Scientist: The target is Aminopeptidase 2 from Negativicutes.

Target sequence: MNSDDPIEAWNEHNNNISKNLNFLNSNKLKKLHYKNSIGTDLTIELPEDHIWLGGSEKCAAGIEFNANMPTEEVYTLPKKTGINGTVVSSKPLSYGGNLIDDFSLTFKDGKVIDFTAKDGFETLKKLLDSDDGAKYLGEVALVPYDSPISNSNLIFYNTLFDENAACHLAFGKAYPTCIINGENLSDSELSKKGANDSIIHVDFMIGTKDLDIIGYTEDNTEIKIFTSGNWAF

Starting binder: GESARELDELADAAERALLARQIQRLAVGLMIAIYYVVKGGSPNAEEAIAELLEAFLERVREATEHFERRVRRRRARRRAQ

Folding the sequences together gives this model.
């Protein structure tokens, strides 16, 4: 619920992020299934030891903010070899000063095996040819379609906010922090736990107003994560 | 040959890309927090914004230190191999 009181809206925003993180982390999800009307039908497995990150440290003073800086998103890593299906971009991707638009990727066992683009096909090919890891994903990020940025009706001259206004994935290197004790693990140990490695880390937007995401627990329980582009819980 | 130096430079670039993304996340959080402080019309808005800026800088410092530790650990492990 959007609040007319900005302080209430801020507190609700922070509470919702924390609630979503706790829900995702407590349910031990092993797999996500993405589906929408523009052609996305994608399964993403998650490492056994994954952690969802994001949110904020609580603002201590309410009205007198000793505030944390919440992100718009919660994110983790995919299992490098656990991505199968097709994903369709929802916004242009800027890479190396060039635009890649209306593109899709098809994955088998984590690897991009086919791709299309109406604009910027050669740029997308160069991105994917950066190294072997560039053909795999390293990040899964969830942002509701009706986020505070999307609902602010503000005009931004910088794409920074636009890139954080919808669900996205990232080509390439995974964050070690998304694995339990991952900061202390070697590259080989991280790889054994399913983390991708690459010389790149490049986000691309996939969120749409009708995106549905179903999560599966280790016990094979289905949990609705997103319904119609927003949190289902 | 010189491929070891090239591998270090490429691996550093990957770590730097992760750092840049983390700083981007912090910057978005800062801007959202400032937006709510200003929109709320708080009589102590200047103090609240100053606290937000200090927290942002602290988080950036922490992220940068983490990045530097990752770089040092990777290079130490490679030399040991």
């Amino acid at each position: 619920m959007n609040s007319d009181d900005p302080i209430e809206a801020w507190n609700e925003h922070n509470n919702n992020i924390s609630k979503n993180l706790n829900f995702l982390n407590s349910n031990k999800l092993k797999k996500l299934h993405y589906k929408n009307s523009i052609g996305t039908d994608l399964t993403i497995e998650l490492p056994e030891d994954h952690i969802w990150l994001g949110g904020s440290e609580k603002c201590a003073a309410g009205i007198e903010f000793n505030a944390n800086m919440p992100t718009e998103e919660v994110y983790t890593l995919p299992k490098k070899t656990g991505i199968n299906g097709t994903v369709v971009s929802s916004k242009p991707l800027s890479y190396g000063g060039n635009l890649i638009d209306d593109f899709s990727l098809t994955f088998k066992d984590g690897k991009v095996i086919d791709f299309t683009a109406k604009d910027g096909f050669e740029t997308l090919k160069k991105l994917l040819d950066s190294d072997d890891g560039a053909k795999y994903l390293g990040e899964v990020a969830l942002v509701p379609y009706d986020s505070p940025i999307s609902n602010s009706n503000l005009i931004f001259y910088n794409t920074l906010f636009d890139e954080n206004a919808a669900c996205h994935l990232a080509f390439g290197k995974a964050y070690p922090t998304c694995i339990i004790n991952g900061e202390n693990l070697s590259d080989s140990e991280l790889s054994k736990k399913g983390a991708n490695d690459s010389i790149i880390h490049v986000d691309f937007m996939i969120g749409t107003k009708d995106l549905d995401i179903i999560g599966y627990t280790e016990d094979n329980t289905e949990i609705k994560i997103f319904t119609s582009g927003n949190w289902a819980f | 040959g010189e491929s070891a130096r090239e591998l270090d430079e490429l691996a550093d670039a990957a770590e730097r890309a992760l750092l840049a993304r983390q700083i981007q996340r912090l910057a978005v959080g800062l801007m959202i927090a400032i937006y709510y402080v200003v929109k709320g019309g708080s009589p102590n808005a200047e103090e609240a914004i100053a606290e937000l800026l200090e927290a942002f800088l602290e988080r950036v410092r922490e992220a940068t230190e983490h990045f530097e530790r990752r770089v040092r650990r990777r290079r130490a492990r490679r030399r040991a191999q």

All structures and binding effects here are computed estimates, untested by experiment.

The first trial is L18E, in the binder's first helix. Does it help or hurt?

Colleague: Leu18 has no reliable contacts, because the starting binder cannot be placed with confidence. The change is predicted to hurt. Glu18 is equally unplaced, so contacts offer no explanation, and the start remains the incumbent.

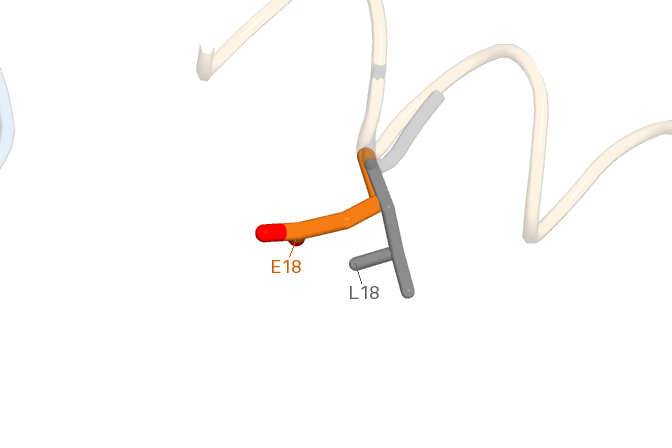
L18E, with the old binder overlaid on the new pose and no target residue near enough to draw; close-ups show old side chains gray, new ones orange and target residues blue. Only one of the repeated predictions is pictured each time, with dashes for its possible hydrogen bonds; the text counts only contacts that most of the models share.

Scientist: Q22D and H66R change one unplaced residue in each helix. Does this variant hold on more tightly?

Colleague: Seemingly yes, in the model, and it becomes the incumbent. Binder Asp22 hydrogen-bonds to target Tyr175, and binder Arg66 rests against target Glu183. Either could help settle the binder.

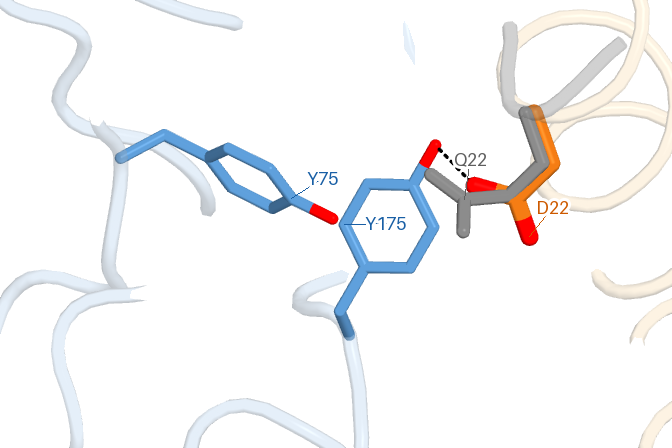
Q22D with target Tyr75 and Tyr175.

Scientist: Would Y35W with L52I tighten or loosen the grip? Binder Tyr35 grazes target Leu154, and Leu52 lies against target Phe65.

Colleague: Neither, the prediction says, so the incumbent stays. Trp35 meets Leu154 more fully, while Ile52 only skims Phe65 and its neighbors. Gain and loss may cancel.

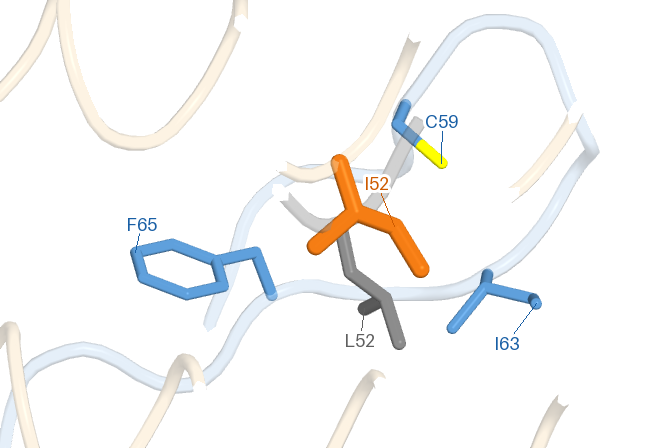
L52I with target Cys59, Ile63 and Phe65.

Scientist: Do A14G and R59G help or hurt? Binder Ala14 contacts target Lys173 and Ile199, while Arg59 brushes target Phe65, Ala67 and Asn68.

Colleague: They help greatly in the prediction, and both are kept. The glycines make little contact, but binder Ala13 and Ala17 now reach target Ile199 and Ile200. Removing side chains may let the helix sit closer, though neither change is isolated.

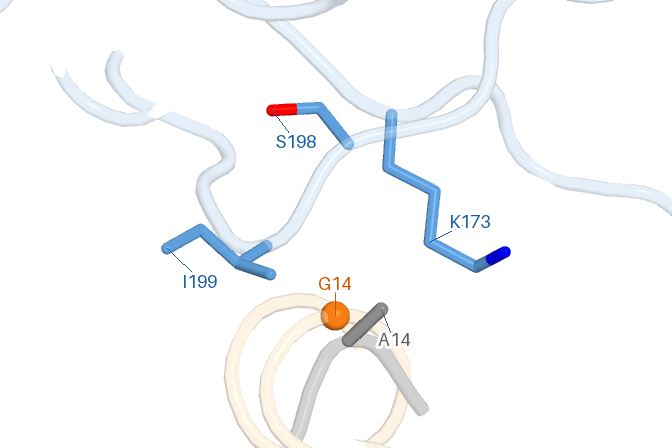
A14G with target Lys173, Ser198 and Ile199.

Scientist: Binder Gln24 hydrogen-bonds to target Glu163 and the backbone of Leu160. Does Q24E hold more tightly?

Colleague: Seemingly not; its modeled grip stays similar, and Gln24 stays. Glu24 still touches Leu160 but loses the hydrogen bonds and brings its charge near Glu163. Those bonds apparently contribute little.

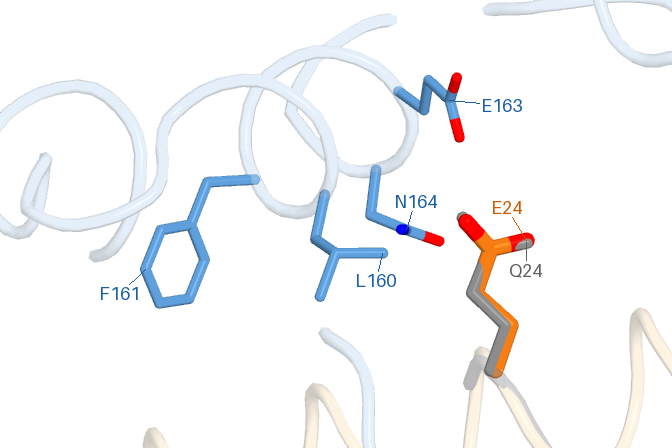
Q24E with target Leu160, Phe161, Glu163 and Asn164.

Scientist: Would Q24E tighten or loosen it together with G40A? Binder Gly40 just grazes target Pro6.

Colleague: Neither is expected, and the incumbent stands. The binder shifts, Glu24 keeps its Leu160 contact, and Ala40 meets target Pro6 and Ile7. The added methyl seems merely tolerated.

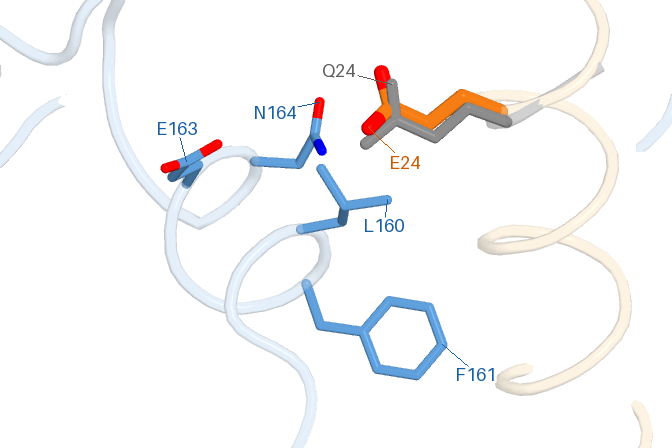
Q24E with target Leu160, Phe161, Glu163 and Asn164.

Scientist: Do L18A and Y36A help or hurt? Binder Leu18 nestles against target Lys173, Tyr175 and His201, and Tyr36 against target Trp10 and Ile149.

Colleague: They hurt predicted binding badly and are dropped. Ala18 loses His201, and Ala36 trades its partners for target Pro6. Lost nonpolar contact is the likely cost, but its division between the two sites is unknown.

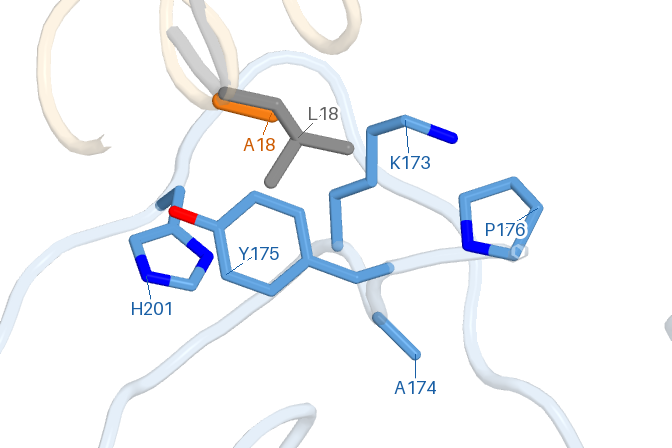
L18A with target Lys173, Ala174, Tyr175, Pro176 and His201.

Scientist: Binder Leu52 rests on target Phe65. Does L52F hold more tightly?

Colleague: Seemingly not; the computed grip is similar, so leucine stays. Phe52 contacts target Ile63 instead, perhaps exchanging one hydrophobic contact for an equivalent one.

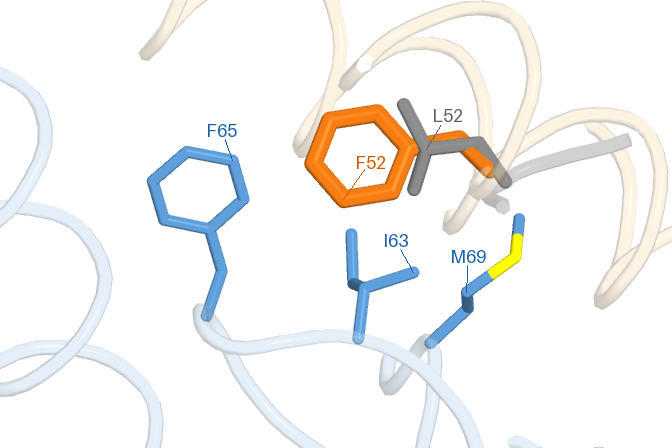
L52F with target Ile63, Phe65 and Met69.

Scientist: Binder Asp22 hydrogen-bonds to target Tyr175. Would D22N tighten or loosen the grip?

Colleague: Likely neither, by the model, and Asp22 remains. Asn22 touches Tyr175 without that bond, while nearby contacts rearrange. This suggests that neither the charge nor the bond is essential.

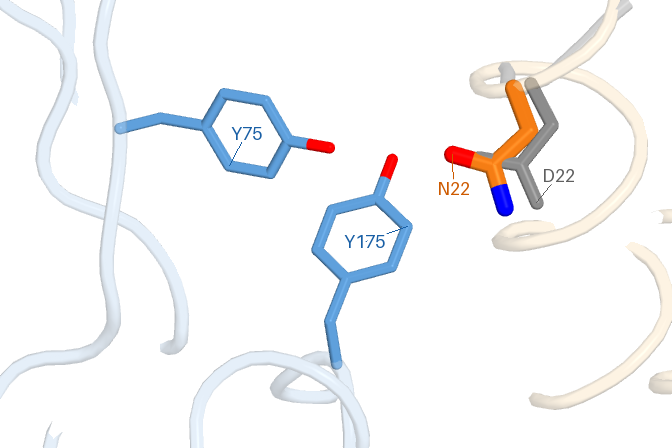
D22N with target Tyr75 and Tyr175.

Scientist: Do R25Y and Y35F help or hurt? Binder Arg25 forms salt bridges with target Glu73 and Glu139 and hydrogen-bonds to Tyr175; Tyr35 now leans on target Leu154.

Colleague: They are predicted to hurt, and neither is kept. Phe35 retains Leu154, while Tyr25 turns to target Asn68 and Asp203. A neutral ring cannot replace arginine's charge pairing, which is the likelier cause, although the changes come together.

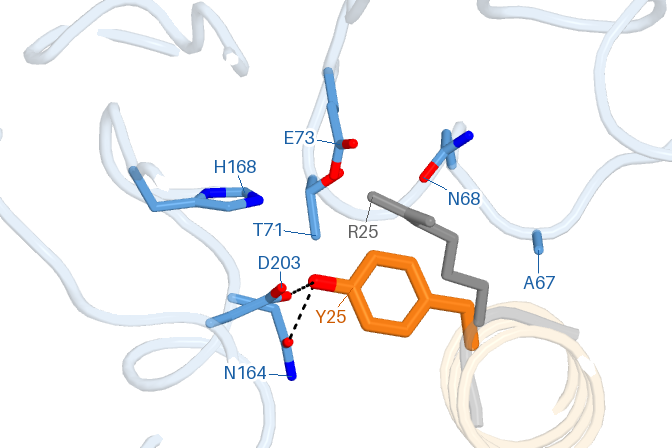
R25Y with target Ala67, Asn68, Thr71, Glu73, Asn164, His168 and Asp203.

Scientist: Binder Met31 lies against target Phe161, and Gly40 grazes target Pro6. Does M31R with G40A hold more tightly?

Colleague: Seemingly not; its predicted grip loosens, and the incumbent stays. The binder shifts, Arg31 moves to target Tyr157, and binder Val28 also loses Phe161. Ala40 only skims Pro6. Since G40A was tolerated alongside Q24E, I suspect the charge beside an aromatic patch.

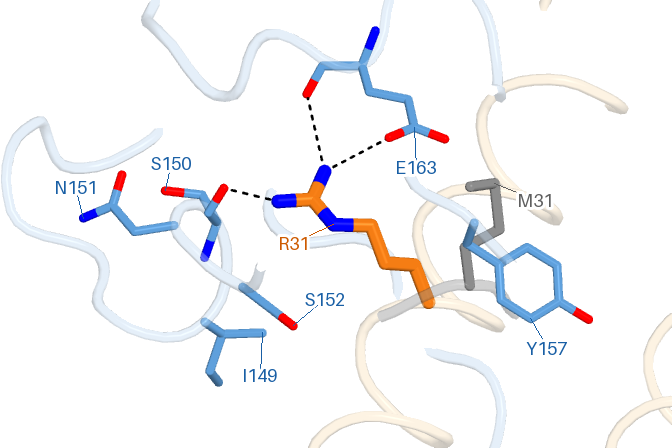
M31R, with the old binder overlaid on the new pose, and target Ile149, Ser150, Asn151, Ser152, Tyr157 and Glu163.

Scientist: Would L26I with I32W tighten or loosen the grip? Binder Leu26 touches target Asn68, and Ile32 touches target Ile149 and Phe156.

Colleague: Neither, in the prediction, so both are set aside. Ile26 meets target Phe65 and Ala67, and Trp32 adds target Pro70 and Leu154. There seems to be room for a ring, but the pair brings no net benefit.

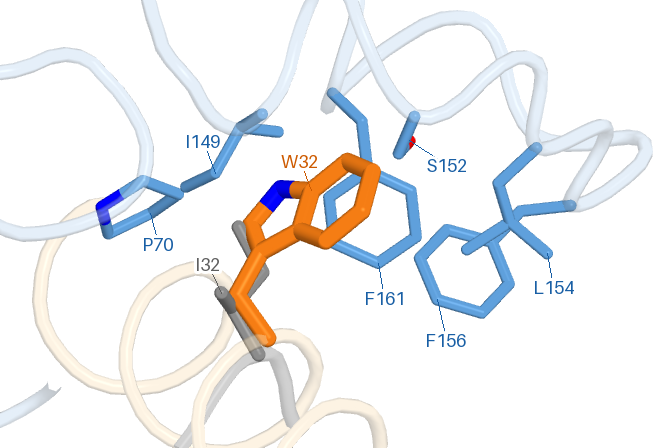
I32W with target Pro70, Ile149, Ser152, Leu154, Phe156 and Phe161.

Scientist: Does L18F help or hurt? Binder Leu18 sits among target Lys173, Tyr175 and His201.

Colleague: It hurts the modeled binding badly and is rejected. The binder can no longer be placed reliably. Phenylalanine is hydrophobic too, so its rigid bulk may be the problem.

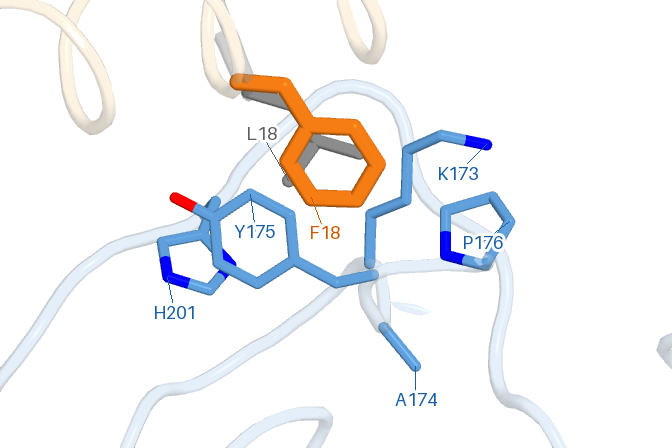
L18F with target Lys173, Ala174, Tyr175, Pro176 and His201.

Scientist: Binder Val28 contacts target Phe161, and Arg74 forms salt bridges with target Asp187 and Asp197. Does V28I with R74K hold more tightly?

Colleague: Seemingly not; the expected grip is similar, and the incumbent stands. Ile28 adds target Thr71, Leu160 and Asn164, while Lys74 keeps Asp187 but loses Asp197. Both changes preserve the basic chemistry, which may explain the tie.

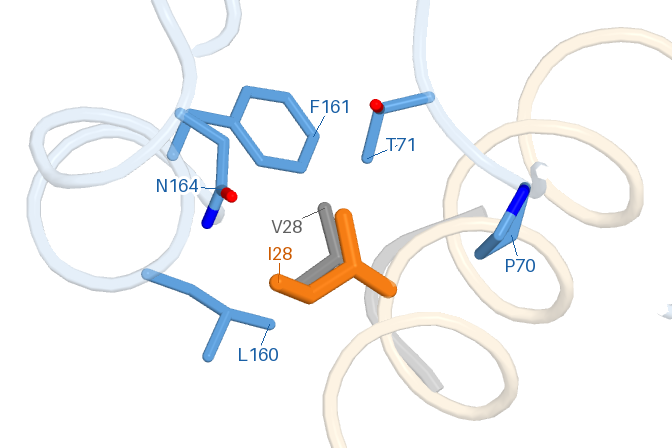
V28I with target Pro70, Thr71, Leu160, Phe161 and Asn164.

Scientist: Binder Ala33 touches target Trp10. Would A33F tighten or loosen the grip?

Colleague: Likely neither, as computed, so alanine stays. Phe33 also rests on Trp10, and small contacts appear elsewhere. The site seems to accept bulk without rewarding it.

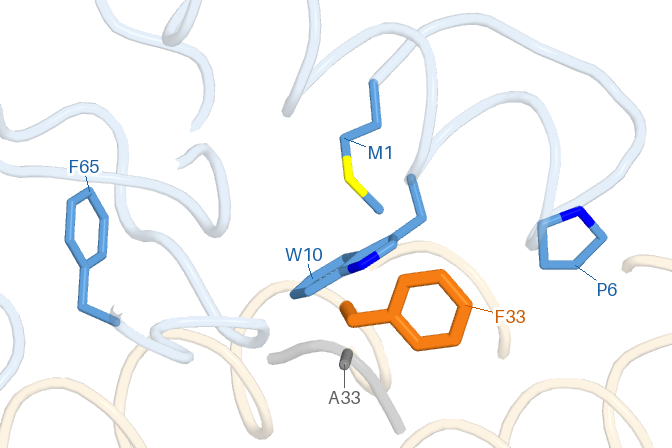
A33F with target Met1, Pro6, Trp10 and Phe65.

Scientist: Does L18K help or hurt, at that same binder leucine beside target Lys173, Tyr175 and His201?

Colleague: It is predicted to hurt badly and is dropped. The binder's placement becomes uncertain again, perhaps because a positive charge lands near Lys173. With glutamate, phenylalanine and the paired alanine change also faring worse, the site seems to need both leucine's size and its nonpolar character.

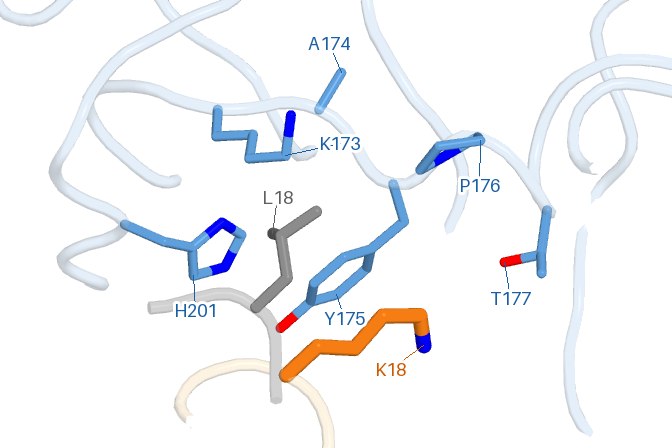
L18K with target Lys173, Ala174, Tyr175, Pro176, Thr177 and His201.

Scientist: Binder Glu15 lies against target Lys173 and forms a salt bridge with it. Does E15D hold more tightly?

Colleague: Seemingly yes, by the prediction, and it becomes the incumbent. Asp15 keeps the salt bridge, binder Leu10 gains target Ile199, and binder Arg73 hydrogen-bonds to target Asn184. The shorter acid may pair more economically, but those added contacts also appear in variants that tie, so the reason is uncertain.

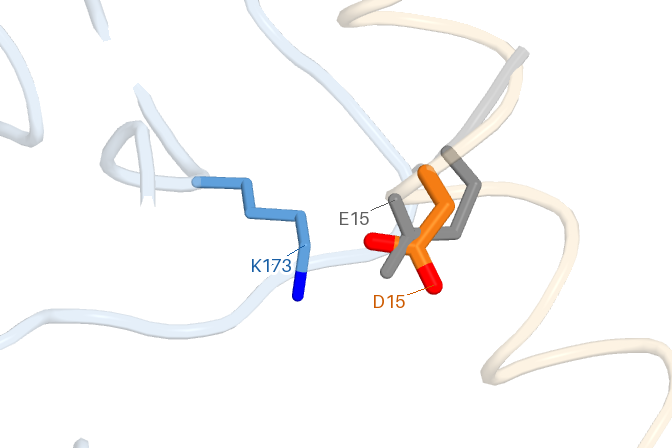
E15D with target Lys173.

Scientist: Which design is best overall?

Colleague: That one, carrying A14G, E15D, Q22D, R59G and H66R. It has a confidently modeled interface and is predicted to bind far better than the start.

Final binder: GESARELDELADAGDRALLARDIQRLAVGLMIAIYYVVKGGSPNAEEAIAELLEAFLEGVREATERFERRVRRRRARRRAQ

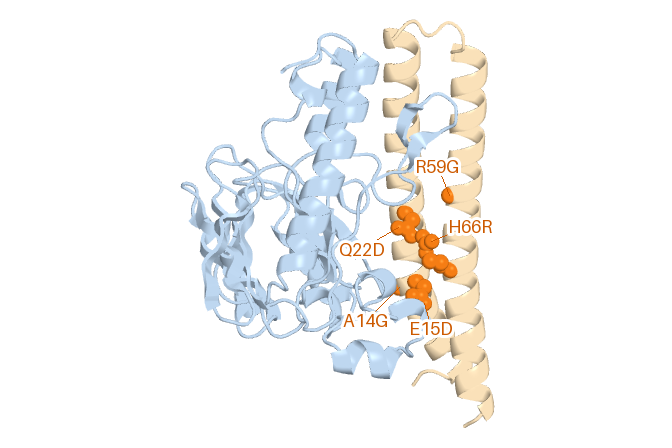
The whole final complex, with the target pale blue, the binder pale orange and side chains that differ from the start as orange spheres.

Scientist: What does this target want from a binder?

Colleague: The predictions favor a first helix with leucine at 18 against target Lys173, Tyr175 and His201, and a short acid at 15 paired with Lys173. Binder Arg25 and Arg21 meet the target's acidic Glu73, Glu139 and Asp203. Position 22 takes aspartate or asparagine beside target Tyr175, and binder Met31, Ile32, Tyr35 and Tyr36 cover a largely hydrophobic surface.

The second helix offers nonpolar residues at 52, 55 and 56 to target Phe65, and arginines to the target stretch from Glu183 to Asp187. Glycines at binder positions 14 and 59 are favored as a pair.

The predictions argue against charge or an aromatic ring at 18. Less certainly, since these changes come in pairs, they discourage trimming 18 and 36, removing the charge at 25, or adding one at 31. Extra bulk at 32, 33, 35 or 52 brings no predicted gain in the variants tried.